# Single-residue edits to a minibinder against holo-[acyl-carrier-protein] synthase

The target is holo-[acyl-carrier-protein] synthase from a Clostridiaceae bacterium, an enzyme that attaches a phosphopantetheine arm to acyl carrier protein. The site is a largely helical surface of aromatic and aliphatic side chains mixed with charged ones.

Target sequence: MFVEKWRRREKIKGRKMKIYSGVDIIEINRFSEKLIKKGDSFLEFFLDEQEIETAKQRTQSLAALFAAKEAISKALGTGIWQKKIEWHDFCISHNDLGKPEVELKNEAKVKFEEMHGIDIDISISHEKKYAIAFCVILAEN

Starting sequence of the 73-residue binder: SRFEAMRRFVLGEMDKAMERLAKLPEDAAGPLRRAVNRSKRLAREAENQMEVFYIALDFIDIEEEIEAEEALQ

Predicted structure:
Amino acid sequence: MFVEKWRRREKIKGRKMKIYSGVDIIEINRFSEKLIKKGDSFLEFFLDEQEIETAKQRTQSLAALFAAKEAISKALGTGIWQKKIEWHDFCISHNDLGKPEVELKNEAKVKFEEMHGIDIDISISHEKKYAIAFCVILAEN
Amino acid sequence: SRFEAMRRFVLGEMDKAMERLAKLPEDAAGPLRRAVNRSKRLAREAENQMEVFYIALDFIDIEEEIEAEEALQ
Repeated sequence: MFVEKWRRREKIKGRKMKIYSGVDIIEINRFSEKLIKKGDSFLEFFLDEQEIETAKQRTQSLAALFAAKEAISKALGTGIWQKKIEWHDFCISHNDLGKPEVELKNEAKVKFEEMHGIDIDISISHEKKYAIAFCVILAEN
Repeated sequence: SRFEAMRRFVLGEMDKAMERLAKLPEDAAGPLRRAVNRSKRLAREAENQMEVFYIALDFIDIEEEIEAEEALQ
């Protein structure tokens, strides 16, 4: 009902706003253990140097990083992998307050622009066992 | 492509696992060799990097079983 009401209002104004979202949850310990065991050569297929350095500081950071990239991929939609979008295209950093921020690069940025993306944001939360990430994309047709 | 390089990397690790299994008794090696070959088929048939990523993570469980059998020798 809320989404339908919002879309009707935007059509009346001659603009159409749309929200795309994705969520992912990862069990921290076993997931992070496996990735660390695979080693940096494997991680470099998915992460840039800064992301690897940050993720090695705490066990939950690696799981949280991958949950965020999964959430972003889901927000961009099905079939993105056929457009040569890669996990490297989702660059995640943290601001001075520790809030995660995302930059889309290359083919992911192209997809975002094709969707008429205005903004993208992520949120990450974790407890002892699980990390969860949520991604929202705001677009305007 | 990074996808093809990643596939080659993962298949290489699986080939190393087959070499390790060749050093084990057949009753220990047989089931694990079938598991490695199944994983190799999945990696060859994968259509994207996400599929190869999770195949590689699942393969760690097989590598740990190989380690456990090696420790019994």

All structures and binding outcomes described here are predicted by computation, and none has been measured. The binder meets the target mainly through its helices 1 and 3. Each variant carries one edit and is compared with the parent sequence, meaning the best design up to that point.

## 1. Ala56 to Leu

Changing Ala56 to Leu in binder helix 3 gives a variant that scores below the parent sequence. Both side chains rest against target Phe42, so the added bulk finds no new partner. The binder shifts and its contacts rearrange, with binder Phe53 leaving target Leu35 and reaching target Trp87. This suggests that alanine already fills the available space.

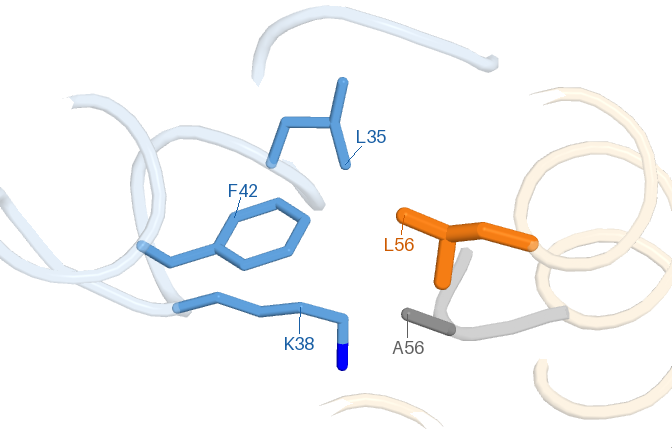
Ala56 to Leu beside target Leu35, Lys38 and Phe42, with the old side chain in gray, the new one in orange and target residues in blue. These views use one predicted model apiece and draw its polar contacts as dashes; the text counts only contacts that most of the models share.

## 2. Glu13 to Lys

With Glu13 to Lys in helix 1, the variant comes out behind in the prediction. The glutamate only grazes target Lys38, and the lysine has no lasting contact with the target. Placing a positive charge near Lys38 is probably unfavorable, even though binder Glu63 now forms a salt bridge with that residue.

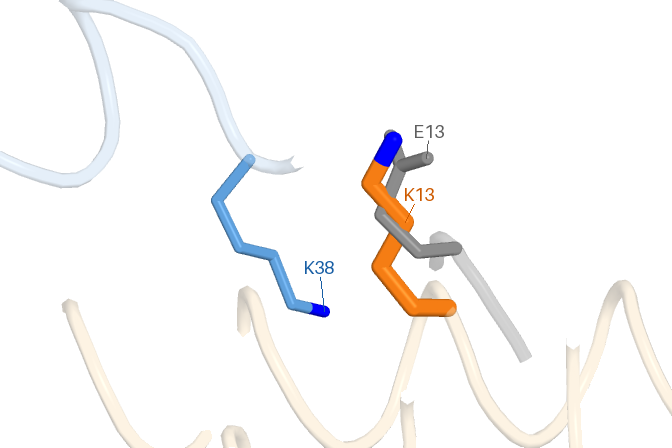
Glu13 to Lys, shown with target Lys38.

## 3. Asn48 to Asp

The edit Asn48 to Asp, in the loop before helix 3, scores below the parent sequence. Asparagine lies against target Trp81, whereas aspartate lies against target Gln82, and binder Met50 also loses touch with Trp81. The two side chains have nearly the same shape, so the likely cause is the new charge, which is less suited to an aromatic surface than a neutral amide.

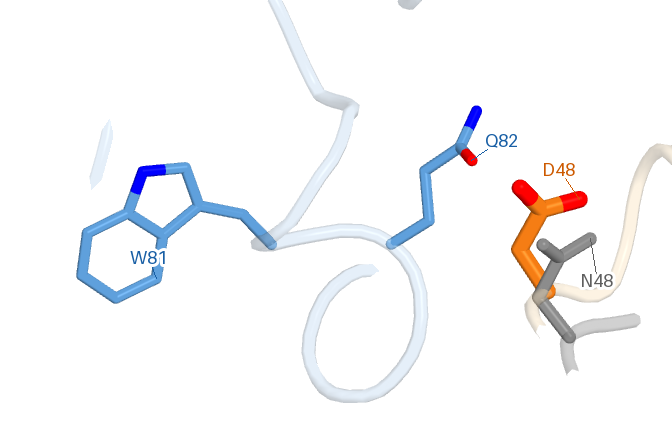
Asn48 to Asp, shown with target Trp81 and Gln82.

## 4. Leu57 to Gly

Leu57 to Gly, in helix 3, puts the variant far behind in the prediction. The leucine nestles against target Phe31, Lys34 and Leu35, and its backbone hydrogen-bonds to Lys34. With glycine, no binding arrangement is predicted reliably, so new contacts cannot be described. Glycine removes the hydrophobic side chain and tends to loosen helices, and either effect could be responsible.

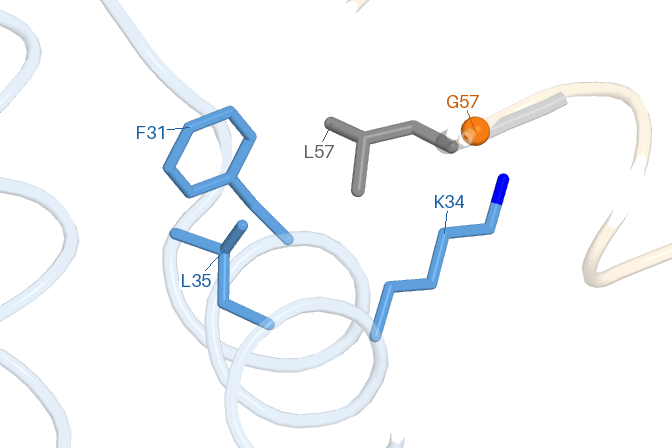
Leu57 to Gly, overlaid on the parent's pose, with target Phe31, Lys34 and Leu35.

## 5. Leu57 to Pro

At the same position, Leu57 to Pro scores far below the parent sequence. The placement of the binder is again too uncertain to interpret. Proline lacks leucine's reach toward target Phe31 and Leu35, and it has no backbone NH to sustain the helix. Both replacements point to a need for a sizeable hydrophobic side chain on a regular helix, although they do not separate those requirements.

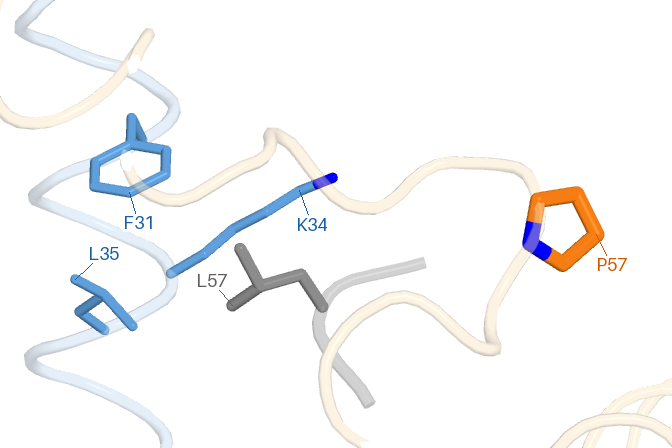
Proline in place of Leu57, superposed on the parent's pose, with target Phe31, Lys34 and Leu35.

## 6. Arg2 to Asn

Arg2 to Asn, at the start of helix 1, scores about level with the parent sequence, which is retained. Arginine touches target Phe45, Glu86 and His88 and forms a salt bridge with Glu86. Asparagine trades all of this for a hydrogen bond to the backbone of target Phe45. Either the new bond compensates, or the contacts at this end of the helix contribute little.

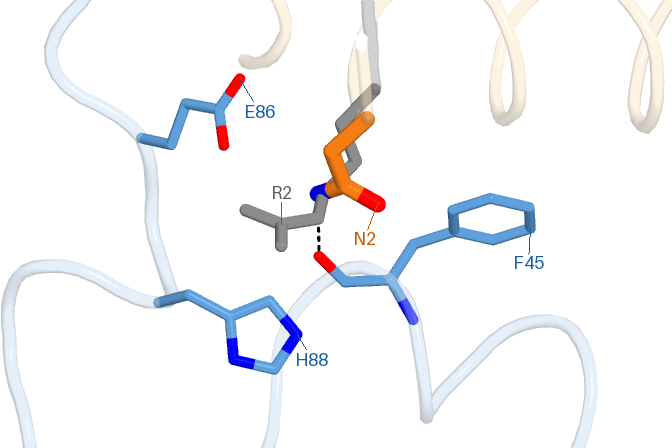
Arg2 to Asn, shown with target Phe45, Glu86 and His88.

## 7. Ile60 to Tyr

The variant carrying Ile60 to Tyr in helix 3 comes out behind in the prediction. Like isoleucine, tyrosine lies against target Lys34 and Lys38, whose long carbon chains offer a nonpolar surface. Some contacts appear elsewhere, but helix 3 loses several: binder Phe53 with target Phe42, binder Leu57's side-on contact with target Lys34, and binder Glu64's salt bridge with target Arg30. The large ring may keep the helix from settling.

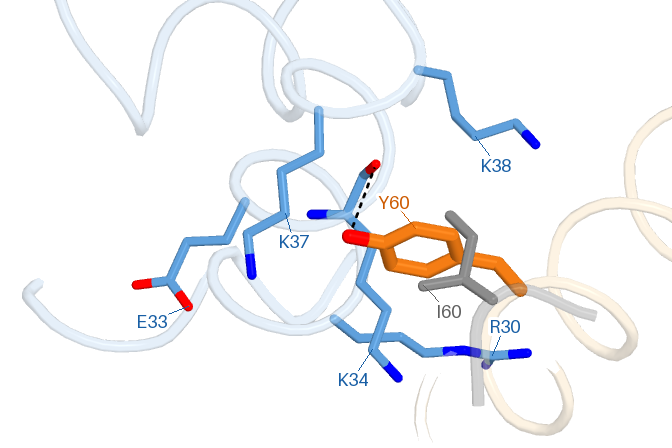
Ile60 to Tyr among target Arg30, Glu33, Lys34, Lys37 and Lys38.

## 8. Met50 to His

Met50 to His, early in helix 3, scores above the parent sequence. Methionine touches target Glu70, Trp81 and Trp87, with no hydrogen bond to the carboxylate. Histidine keeps both tryptophan contacts and hydrogen-bonds to Glu70. A polar aromatic ring plausibly suits this mixed pocket because it can satisfy the acid while lying against the indoles.

Nearby, binder Phe53 gains contact with target Trp87, and binder Tyr54 now leans on the target Glu70 to which it already hydrogen-bonds, while binder Arg2 eases away from target Glu86. His50 is carried forward in the new parent sequence.

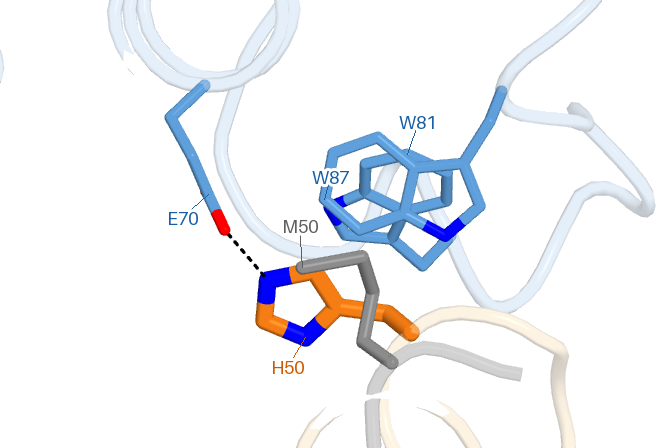
Met50 to His, shown with target Glu70, Trp81 and Trp87.

## 9. Phe53 to Ile

Phe53 to Ile, in helix 3, leaves the variant far behind in the prediction. The phenylalanine sits in a hydrophobic cluster formed by target Phe31, Leu35, Phe42, Phe46, Phe66 and Trp87. Isoleucine still reaches Phe46, Phe66 and Trp87 but loses the rest, and a new contact between binder Met6 and target Phe42 does not make up the difference. Hydrophobicity alone seems insufficient, since spanning this pocket appears to take the length and flat face of a ring.

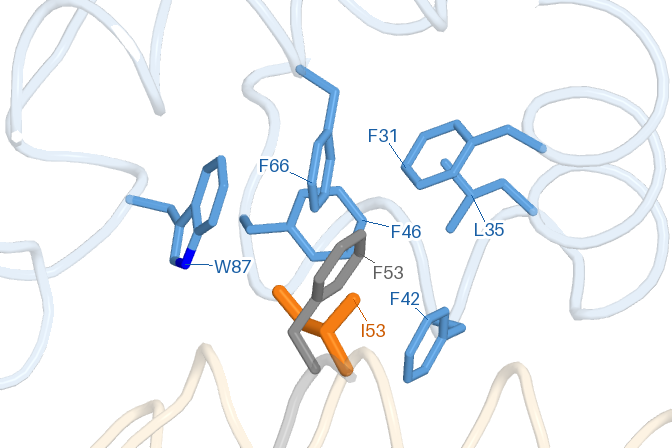
Phe53 to Ile among target Phe31, Leu35, Phe42, Phe46, Phe66 and Trp87.

## 10. Ala5 to Gly

The prediction is essentially unchanged by Ala5 to Gly in helix 1, and the edit is not kept. Each residue merely brushes target Phe45, so the methyl group probably adds little to the interface.

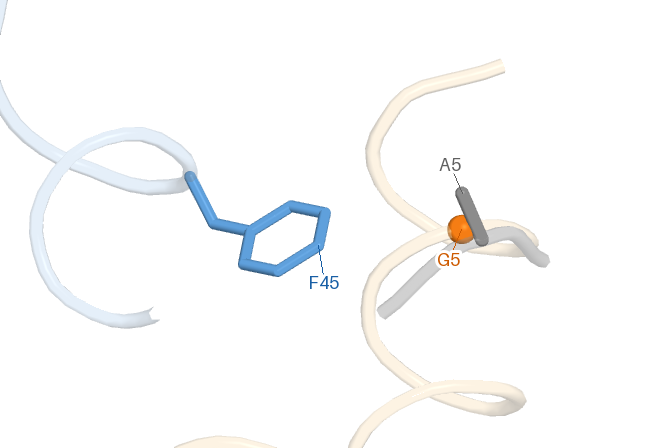
Ala5 to Gly, shown with target Phe45.

## 11. Ile60 to Val

With Ile60 to Val in helix 3, the variant comes out ahead in the prediction. Valine is one carbon smaller, keeps the branch at the beta carbon, and still touches target Lys34 and Lys38. Binder Glu13 gains a salt bridge with target Lys38, and binder Arg2 settles back against target Glu86.

The Glu13 bridge also appears in the lower-scoring Leu56 and Tyr60 variants, so it is unlikely to be the whole explanation. The compact side chain may simply fit better beside the lysines. Val60 joins His50 in the parent sequence.

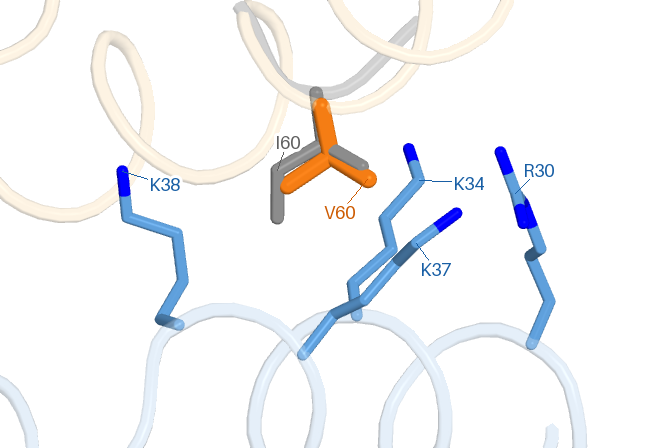
Ile60 to Val, shown with target Arg30, Lys34, Lys37 and Lys38.

## 12. Val60 to Leu

Val60 to Leu scores far below the parent sequence. Leucine touches the same target residues, Lys34 and Lys38, and binder Glu13 and Glu63 add contacts with Lys38. However, binder Phe53 parts from target Phe42, as it does with tyrosine at position 60, and helix 1 loses contacts with target Ser41 and Glu86.

Leucine has the same mass as isoleucine and is smaller than tyrosine, so size alone does not account for the large drop. Shape probably matters too, with bulk beyond the beta branch disturbing the neighboring hydrophobic contacts.

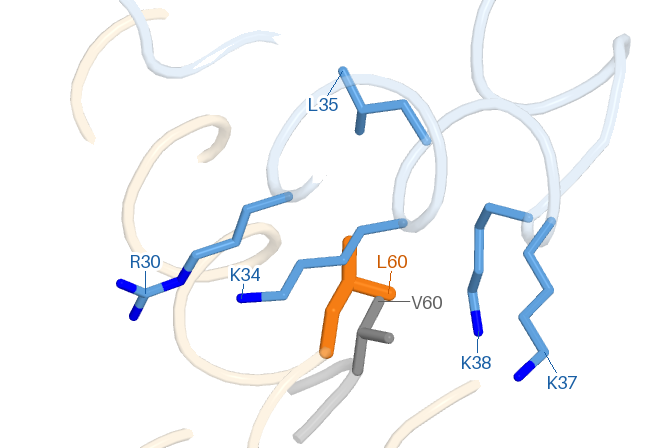
Val60 to Leu among target Arg30, Lys34, Leu35, Lys37 and Lys38.

## 13. His50 to Ser

His50 to Ser, in helix 3, comes out behind in the prediction. Serine retains contact with target Trp81 but loses both target Trp87 and the hydrogen bond to target Glu70. Its hydroxyl can donate a hydrogen bond, yet the side chain is apparently too short. Taken with methionine, this suggests that the pocket rewards reach and polarity together.

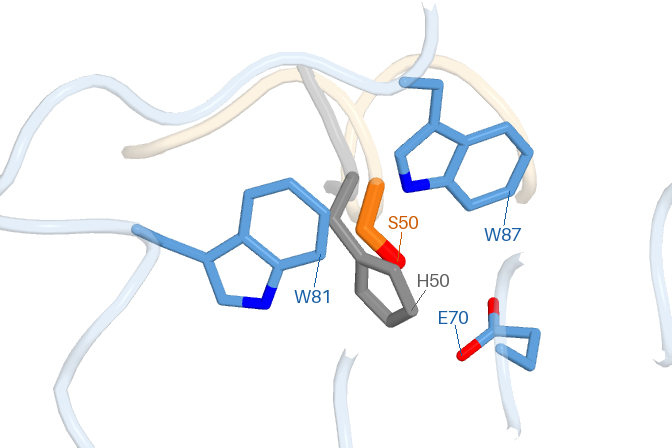
His50 to Ser, shown with target Glu70, Trp81 and Trp87.

## 14. Asp61 to His

The variant with Asp61 to His in helix 3 scores below the parent sequence. Aspartate forms salt bridges with target Arg30 and Lys34. Histidine instead hydrogen-bonds to the backbone of target Asn29 and Arg30 and touches target Arg30 and Ser32. Binder Glu64 moves away from the like charge of target Glu33 but loses its bridge to target Lys37, while binder Glu63 pairs with target Lys38. On balance, charge pairing seems to serve this basic patch better than the new hydrogen bonds.

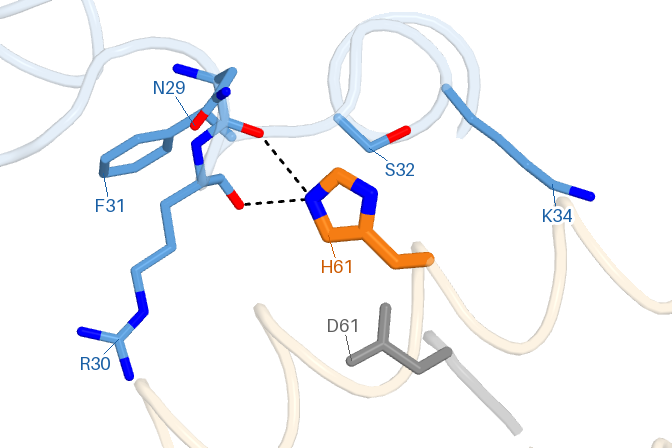
Asp61 to His, shown with target Asn29, Arg30, Phe31, Ser32 and Lys34.

## 15. Glu51 to Asp

Glu51 to Asp, in helix 3, scores about the same as the parent sequence and is not adopted. Glutamate just skims target Gln82, and the shorter aspartate makes no persistent contact. The charge is preserved and the position is peripheral, which fits the lack of change.

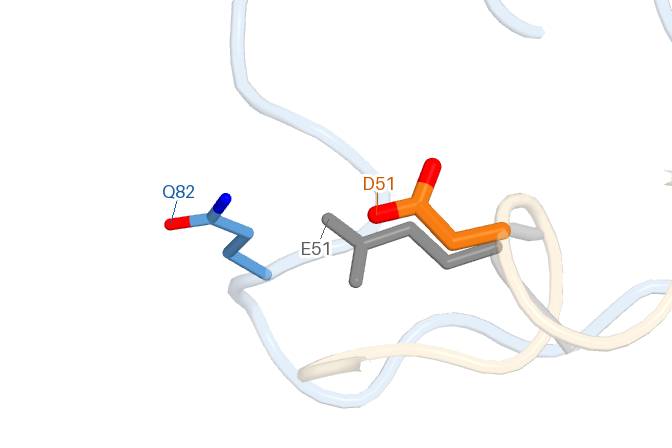
Glu51 to Asp, shown with target Gln82.

## 16. Ala5 to Ile

Ala5 to Ile, in helix 1, comes out roughly even in the prediction, so alanine stays. Isoleucine makes fuller contact with target Phe45, but binder Arg2 loses its own contact with that ring, and the two changes may cancel. Glycine, alanine and isoleucine all fare similarly here.

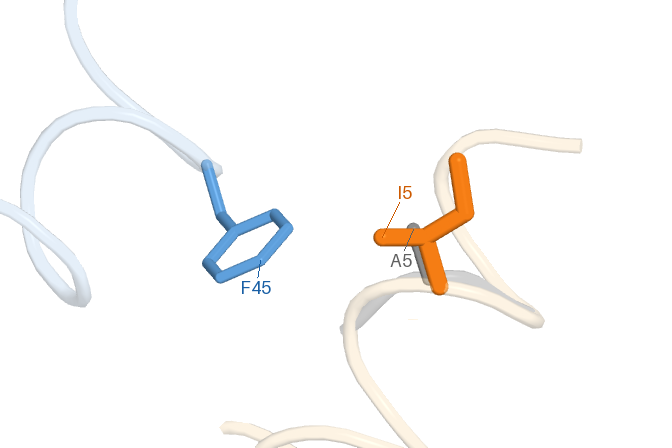
Ala5 to Ile, shown with target Phe45.

## The best design and what the target favors

The best design carries Met50 to His and Ile60 to Val. It scores far above the starting design, and its interface is predicted with confidence.

Final sequence: SRFEAMRRFVLGEMDKAMERLAKLPEDAAGPLRRAVNRSKRLAREAENQHEVFYIALDFVDIEEEIEAEEALQ

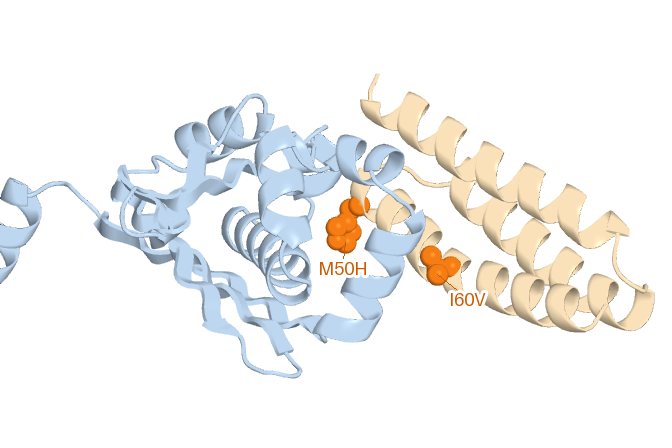
The whole final complex, with the target in pale blue, the binder in pale orange and the side chains that differ from the start as orange spheres.

The predictions favor a binder whose helix 3 anchors in the target's hydrophobic cluster, with an aromatic ring at binder position 53 and leucine at 57, against target Phe31 and Leu35. Position 50 does best with histidine, which both touches target Trp81 and Trp87 and hydrogen-bonds to target Glu70. Small side chains are preferred next to the anchor: alanine at 56 and the beta-branched valine at 60.

Around this core, the predictions favor acids facing the target's basic residues, notably binder Asp61 toward Arg30 and Lys34 and binder Glu13 toward Lys38, along with a neutral residue at binder position 48. Binder Met6, Phe9, Gln49, Tyr54, Glu64 and Glu67 also contact the target, but their individual contributions are untested. Binder positions 2, 5 and 51 tolerate the edits tried.

The changes to avoid, according to the predictions, are above all glycine or proline at 57, isoleucine at 53 and leucine at 60. Smaller penalties follow leucine at 56, tyrosine at 60, serine at 50, aspartate at 48, and replacement of the acids at 13 and 61 with lysine and histidine, respectively.